The target was the thioredoxin domain-containing protein of Batrachochytrium dendrobatidis.

Target sequence: MVTPGTTIEAGDDLDAILRQAHHIPVIVDFYADWCGPCRILGPVLEKLVSANGKCILVKVNIDEAQEVSSRYQIASLPTVAAFRDGVLVDSFLGSRDPTFIKEFIEKISK

Starting nanobody, numbered sequentially along the chain: QVQLQESGGGLVQPGGSLRLSCTASESISRFLNVGWYRQISGKERELVARINNLGHSIDYSDSVKGRFTITRDNTKNTVYLQMNSLKRGDTAVYYCNALVTRGGDQYNIWGQGTQVTVSS

Predicted structure:
Amino acid sequence: MVTPGTTIEAGDDLDAILRQAHHIPVIVDFYADWCGPCRILGPVLEKLVSANGKCILVKVNIDEAQEVSSRYQIASLPTVAAFRDGVLVDSFLGSRDPTFIKEFIEKISK
Amino acid sequence: QVQLQESGGGLVQPGGSLRLSCTASESISRFLNVGWYRQISGKERELVARINNLGHSIDYSDSVKGRFTITRDNTKNTVYLQMNSLKRGDTAVYYCNALVTRGGDQYNIWGQGTQVTVSS
């Protein structure tokens, strides 16, 4: 069961989570532990998703989920992608300021 | 099901130019990536150029860098491959490809291909 406003750590099970999130937008944060900007972005995403309450944050460590990361062709970190009903809605690359991220979340939650 | 239709192939002399088009049956901004591969006779299909919507980047094979340019027009659901300074070695069937998600599943969609022949 997926609950809006929460954060889930996922691996090669990402696609199953996307299937379970009927009509709930899913924001996926592709990251790695060695990625400095990822460590800044992750907590901000989590706080703003929680405050928004309408979508789910799924975090995917590319070193722990190599099959999925390869299938999604992740070439740069951090990569943030938003899905609705399993379809890509929007994405961005790199760390961004909280205002940008808040507006991104609000746009995909409509 | 997403469908891709290529056009713009043909016969051209060395040093010439062609522009390939690939029109999708739905919005290309929702694909994970979209681009062009080619199959030179007797060889495996190889990447030519690709727009990655995740990460907002473009990949080119080394053999085409500086000569080919991939662009897109989201209002027409079309991806273009501008091919300049064509060489005989560019002769191939060119295929449009998209990586698409549906319901959490991912799959590749291929067009039927368009022939590009570089010959004097």

All structures and binding effects here were computational predictions, with no experimental measurement behind them.

The first design introduced Leu32Pro in CDR1 and Arg50Trp in CDR2. Were the binder to take on these changes, the predicted result would be a loss of binding. Neither the starting nanobody nor this variant could be placed reliably on the target, so contacts offered no explanation. The starting sequence remained the incumbent.

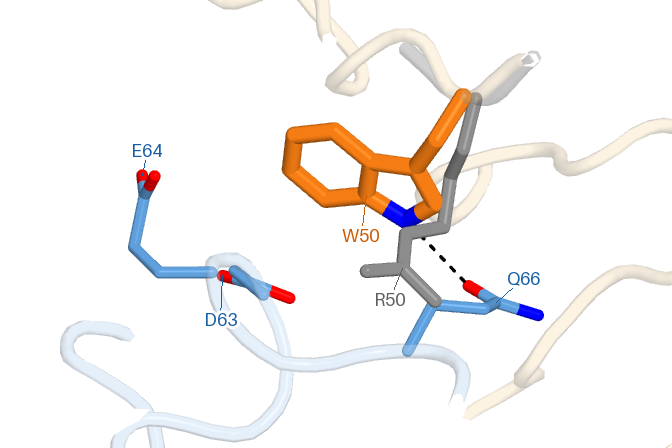
Arg50Trp near target Asp63, Glu64 and Gln66, with the old binder laid onto the new pose and, as in all close-ups, the old side chain gray, the new one orange and target residues blue. Throughout, dashed lines are the polar contacts of just the one model drawn; the text follows the consensus of the predictions, so the two can differ.

Arg102Lys, in CDR3, could be thought of as a neutral change for predicted binding. It exchanged one long, positively charged side chain for another, and the binder's placement stayed uncertain. The change was not kept.

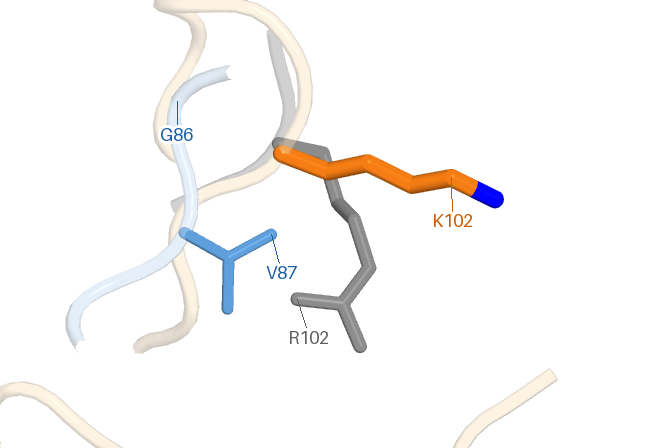
Arg102Lys with target Gly86 and Val87.

According to the prediction, Gly55Met in CDR2 made the binder better at holding the target. A credible pose emerged, with Met55 lying against the target's Ile74, Ala75 and Ser76 loop and reaching Thr79 and Leu93 on the strands. Glycine had no side chain to offer this partly hydrophobic patch, whereas flexible methionine could follow its shape and probably anchored CDR2. This design became the incumbent.

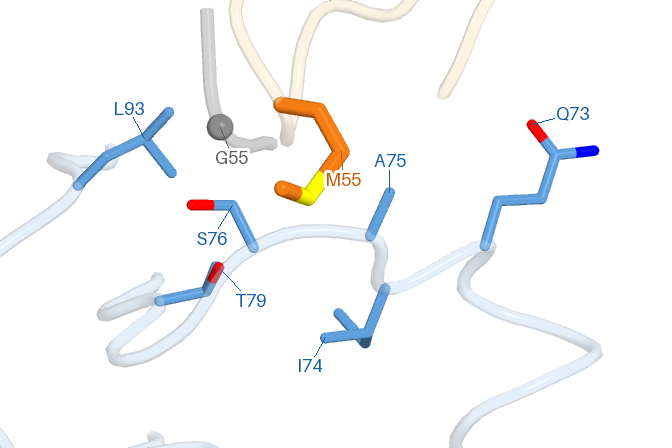
Gly55Met with target Ile74, Ala75, Ser76, Thr79 and Leu93.

With Leu54Tyr and His56Ser, on either side of Met55, the modelled interaction suffered badly. In the incumbent, Leu54 sat against target Tyr72, Thr79 and Ala81 and hydrogen bonded through its backbone to Ser91, while His56 bonded to both the backbone and side chain of that serine. The variant had no dependable pose. Tyrosine may have been too large for the leucine's place, or serine too short to replace histidine, and both changes were dropped.

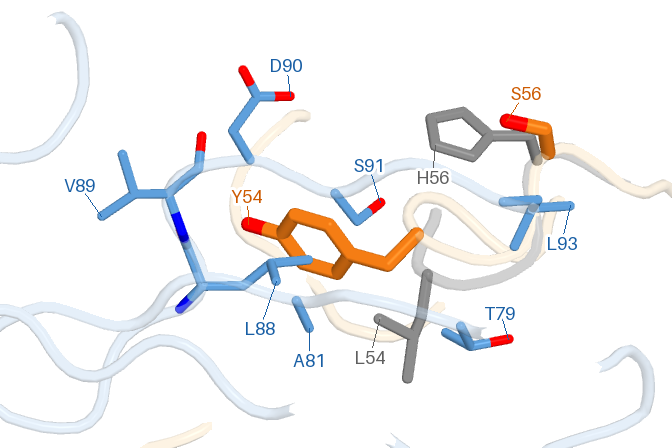
Leu54Tyr and His56Ser near target Thr79, Ala81, Ser91 and Leu93, with the variant laid onto the earlier design's pose.

The next design combined Leu32Ile and Val34Ile in CDR1 with Met55Phe in CDR2. Summed up briefly, its predicted binding was much worse, and its position on the target became uncertain. Leu32 had rested on target Tyr72 and Leu88, Met55 had covered the patch around Ile74, and Val34 had made no consistent contact. All the replacements were hydrophobic, which pointed to shape as the problem, whether isoleucine's branching near the backbone or phenylalanine's rigid ring. The incumbent stood.

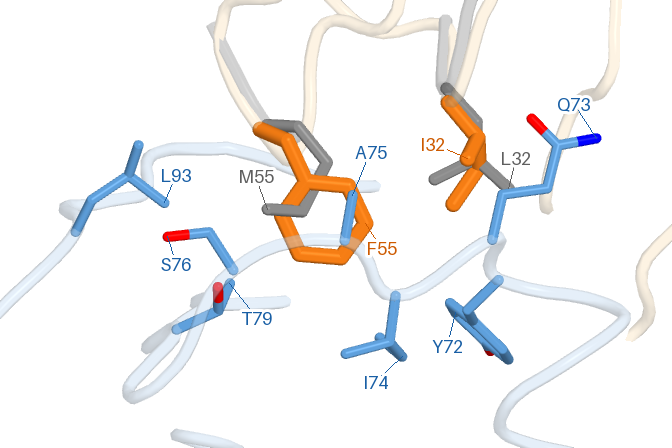
Met55Phe and Leu32Ile with target Tyr72, Ile74, Ala75, Ser76, Thr79 and Leu93.

The effect of Arg30Ser in CDR1 and Leu99Arg in CDR3 on computed binding was favorable. Arg30 had leaned on target Val87, whereas Ser30 only grazed Val87 and Leu88. Position 99 brushed target Arg71 both before and after, and the binder's Leu54 lost contact with Thr79. These contacts did not account for the gain, and neither change could be credited alone. Both were carried into the new incumbent.

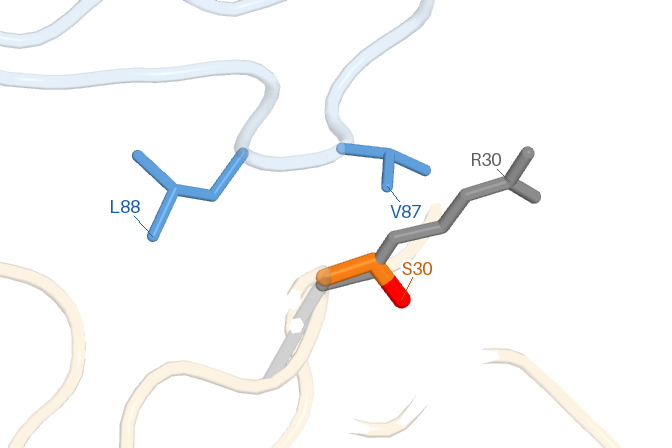
Arg30Ser with target Val87 and Leu88.

Were the incumbent to acquire Asn33Gln in CDR1 and Gly104Tyr in CDR3, a loss of binding would be expected. Gln33 preserved the hydrogen bond to target Gln73, and Tyr104 pressed against Leu18, Arg19, Asp85 and Gly86, an area glycine had mostly just skimmed. However, the binder's Asp105 lost its salt bridge to Arg19, Asn52 its hydrogen bond to Gln73, and Leu32 its contact with Leu88. The added packing apparently did not repay the lost polar pairings, and the design was set aside.

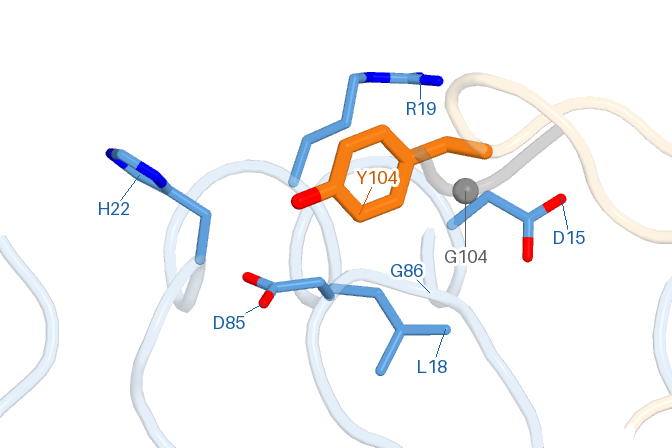
Gly104Tyr with target Leu18, Arg19, Asp85 and Gly86.

Leu32Tyr in CDR1 with Leu54Asn in CDR2 amounted to a severe downgrade in predicted binding, leaving no trustworthy pose. Both leucines had packed against target Tyr72, with Leu32 also reaching Leu88 and Leu54 reaching Ala81. A bulkier ring at one position and a polar amide at the other plausibly spoiled this hydrophobic cluster, though their effects could not be separated. Both leucines stayed.

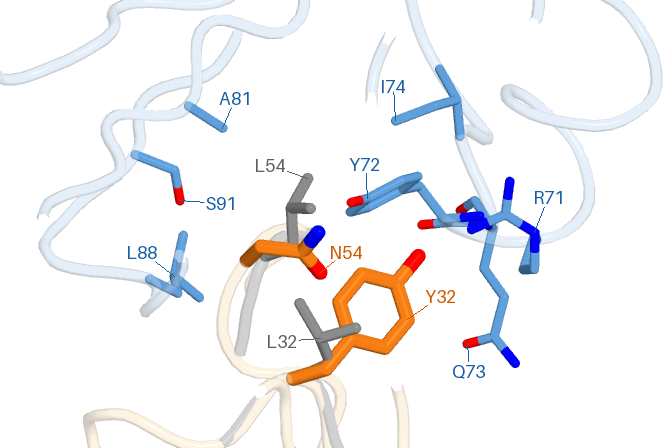
Leu54Asn and Leu32Tyr near target Tyr72, Ala81, Leu88 and Ser91, with the variant laid onto the earlier design's pose.

By the prediction, Thr101Val and Gln106Ser in CDR3 left the binder far worse at holding the target. Thr101 had hydrogen bonded to the backbone of target Gly86, while valine, similar in shape but lacking the hydroxyl, packed against Tyr72 instead. Gln106 had lain along Arg71 and Tyr72 on a target helix, but the shorter serine reached only Arg71. The binder's Leu32 also slipped off Leu88. CDR3 seemed to have lost support on both the loop and the helix, and neither change was retained.

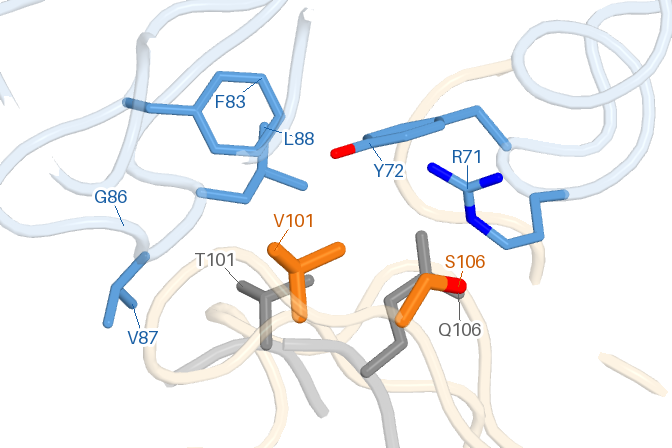
Thr101Val and Gln106Ser with target Arg71, Tyr72, Gly86 and Leu88.

When Asn53Asp in CDR2 was paired with Gly104Asp in CDR3, the predicted interaction suffered heavily and the pose became unreliable. Asn53 had lightly touched target Leu88 and Ser91, and Gly104 had skirted Asp15, Leu18, Arg19 and Gly86. A carboxylate may have been costly beside Leu88, or position 104 may have had little room for a side chain, despite the attractive charge of Arg19. The incumbent was unchanged.

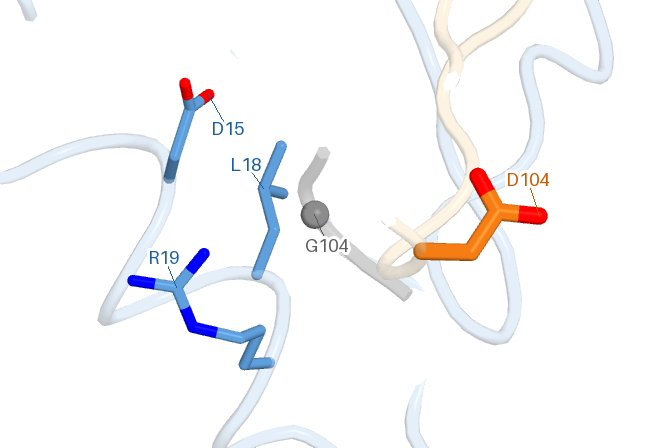
Gly104Asp near target Asp15, Leu18 and Arg19, with the variant laid onto the earlier design's pose.

Thr101Val was then tried alone, and the word for its predicted binding was worse. The hydrogen bond to the target's Gly86 backbone disappeared again, and valine made only glancing contact with Tyr72, Gly86 and Val87. The binder's Leu54 regained Thr79, while Leu32 lost Leu88. This isolated change suggested that the hydroxyl mattered, so threonine stayed. The steeper decline in the earlier pairing implied that shortening Gln106 had carried a cost of its own.

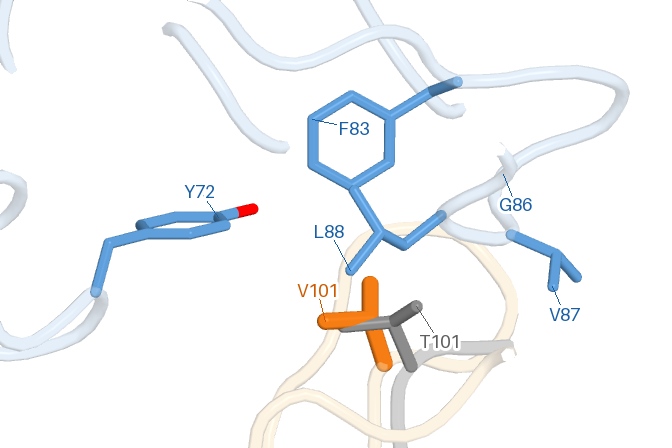
Thr101Val with target Tyr72, Gly86, Val87 and Leu88.

The modelled effect of His56Leu in CDR2 and Arg102Tyr in CDR3 was strongly detrimental. Leu56 rested on target Leu93 but could not reproduce histidine's hydrogen bonds to Ser91. Tyr102 gave up arginine's packing on Val87 for a faint touch on Gly86. The binder also lost the Leu54 backbone bond to Ser91 and the Leu32 contact with Leu88. A hydrophobic contact looked a poor substitute for polar pairing with this strand, although Tyr102 may have shared the blame. The design was discarded.

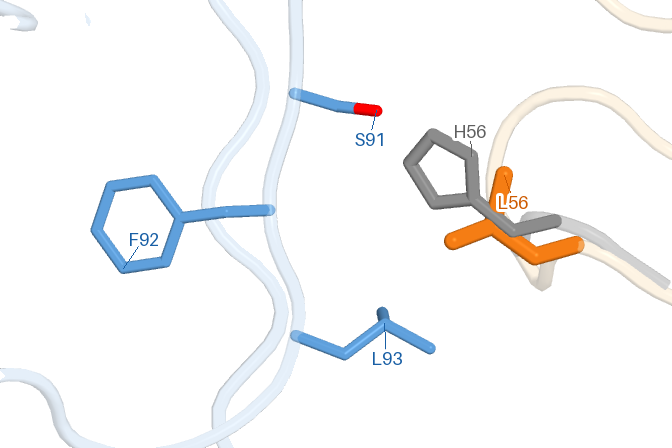
His56Leu with target Ser91, Phe92 and Leu93.

Were the binder to carry Leu32Val in CDR1, Asn53Trp in CDR2 and Gln106Glu in CDR3, the prediction would be a large loss of binding. No convincing pose remained. Valine shortened a side chain that had reached target Tyr72 and Leu88, tryptophan added bulk near Leu88 and Ser91, and glutamate put a charge where glutamine had lain on Arg71 and Tyr72. Any of these could have been responsible, and none was kept.

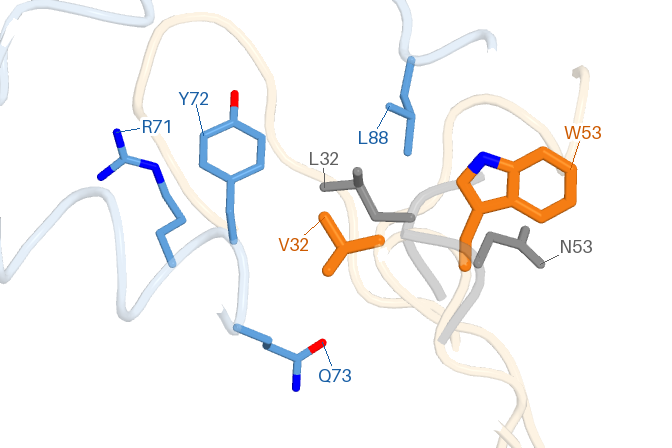
Leu32Val and Asn53Trp with target Arg71, Tyr72, Gln73 and Leu88.

Ser30Arg in CDR1 with Met55Gln in CDR2 was best thought of as roughly neutral for expected binding. Arg30 returned to target Val87. Gln55 still packed against Ile74 and Ala75, and it hydrogen bonded to Thr79 and to the backbones of Ala75 and Ser76. Nearby, the binder's Leu54 exchanged Ala81 for Leu88 and lost its bond to Ser91, His56 gained Leu93, and Leu32 lost Leu88. The patch thus appeared to accept a flexible polar side chain too, but without a net gain the incumbent stayed.

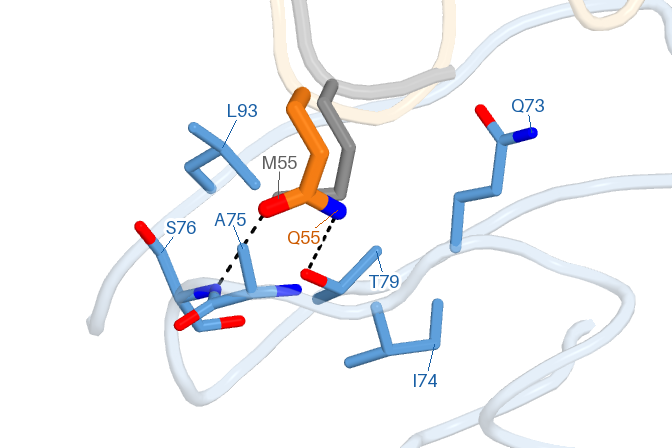
Met55Gln with target Ile74, Ala75, Ser76 and Thr79.

The prediction for Phe31Asn in CDR1 with Gly104Tyr in CDR3 was a binder worse at holding the target. Position 31 brushed target Leu88 either way, and this time Tyr104 only grazed Asp15 and Arg19. Contact with Leu88 passed from the binder's Leu32 to Leu54, and the salt bridge from Asp105 to Arg19 broke again. Its loss in both Tyr104 designs suggested that bulk here displaced the neighboring aspartate. Neither change was adopted.

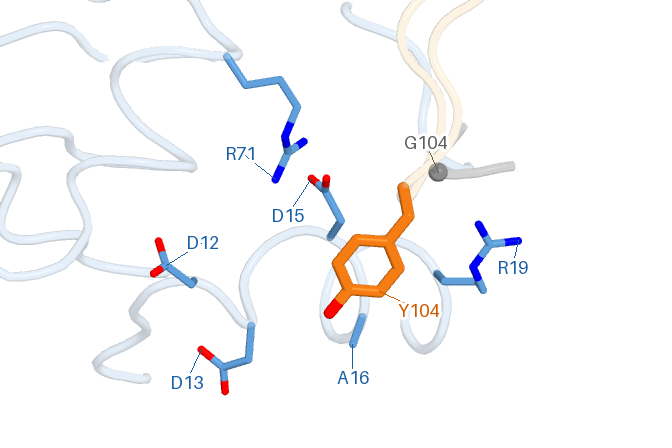
Gly104Tyr near target Asp15, Arg19 and Arg71, with the old binder laid onto the new pose.

With Arg102Lys, Gly103Trp and Tyr107Trp, all in CDR3, the computed interaction benefited greatly. Gly103 had only skimmed target Arg19, Asp85 and Gly86. Trp103 spread across those residues plus Leu18 and His22, and its backbone hydrogen bonded to Arg19 and to the Gly86 backbone. Lys102 lay on Val87 as arginine had, and position 107 still had no consistent contact.

Elsewhere in the binder, the Gly104 backbone bonded to target Arg71, Gln106 bonded to the backbone of that arginine, and His56 gained Leu93. Leu32 lost Leu88, and Leu54 lost its bond to Ser91. The broad ring of Trp103, fitting between a helix and the adjacent loops, was the likeliest source of the gain, though no variant isolated it. All three changes were kept.

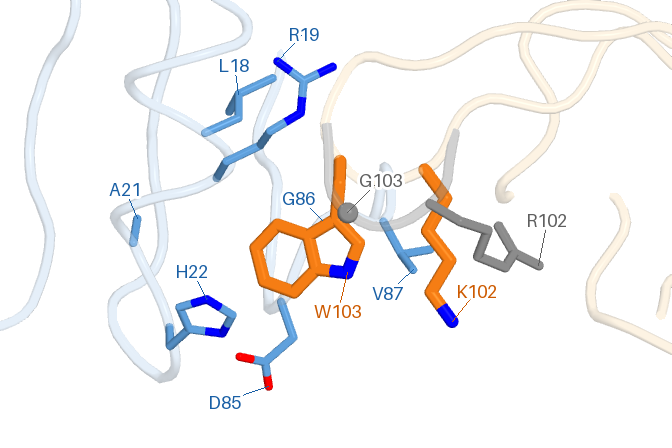
Gly103Trp and Arg102Lys with target Leu18, Arg19, His22, Asp85, Gly86 and Val87.

That design was the best overall, with a confidently modelled interface and far better predicted binding than the start. It carried Arg30Ser, Gly55Met, Leu99Arg, Arg102Lys, Gly103Trp and Tyr107Trp.

Final sequence: QVQLQESGGGLVQPGGSLRLSCTASESISSFLNVGWYRQISGKERELVARINNLMHSIDYSDSVKGRFTITRDNTKNTVYLQMNSLKRGDTAVYYCNARVTKWGDQWNIWGQGTQVTVSS

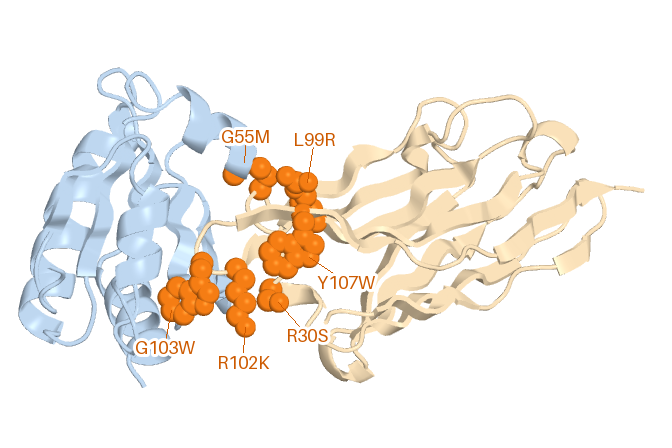
The whole final complex, with the target pale blue, the binder pale orange and the side chains that differ from the start as orange spheres.

In CDR1 and CDR2, the predictions favored a long, flexible side chain at position 55 against the target's Ile74 to Ser76 loop, with methionine established and glutamine apparently tolerated. They also favored leucines at 32 and 54 on target Tyr72, and His56 hydrogen bonding to Ser91. Asn33 and Asn52 supplied polar partners for target Gln73.

In CDR3, they favored the Thr101 hydroxyl near target Gly86, lysine or arginine at 102 over Val87, and a large aromatic at 103 against Leu18, Arg19 and His22. Glycine at 104 seemed to leave Asp105 free to pair with Arg19, while glutamine at 106 had the length and polarity to engage Arg71.

The changes to avoid were removing the hydroxyl at 101, adding tyrosine or aspartate at 104, shortening 106, and replacing Leu32, Leu54 or His56. Only the first was tested alone, so the others were less certain. Overall, the predictions favored added packing where it left the neighboring hydrogen bonds and the Arg19 salt bridge largely intact.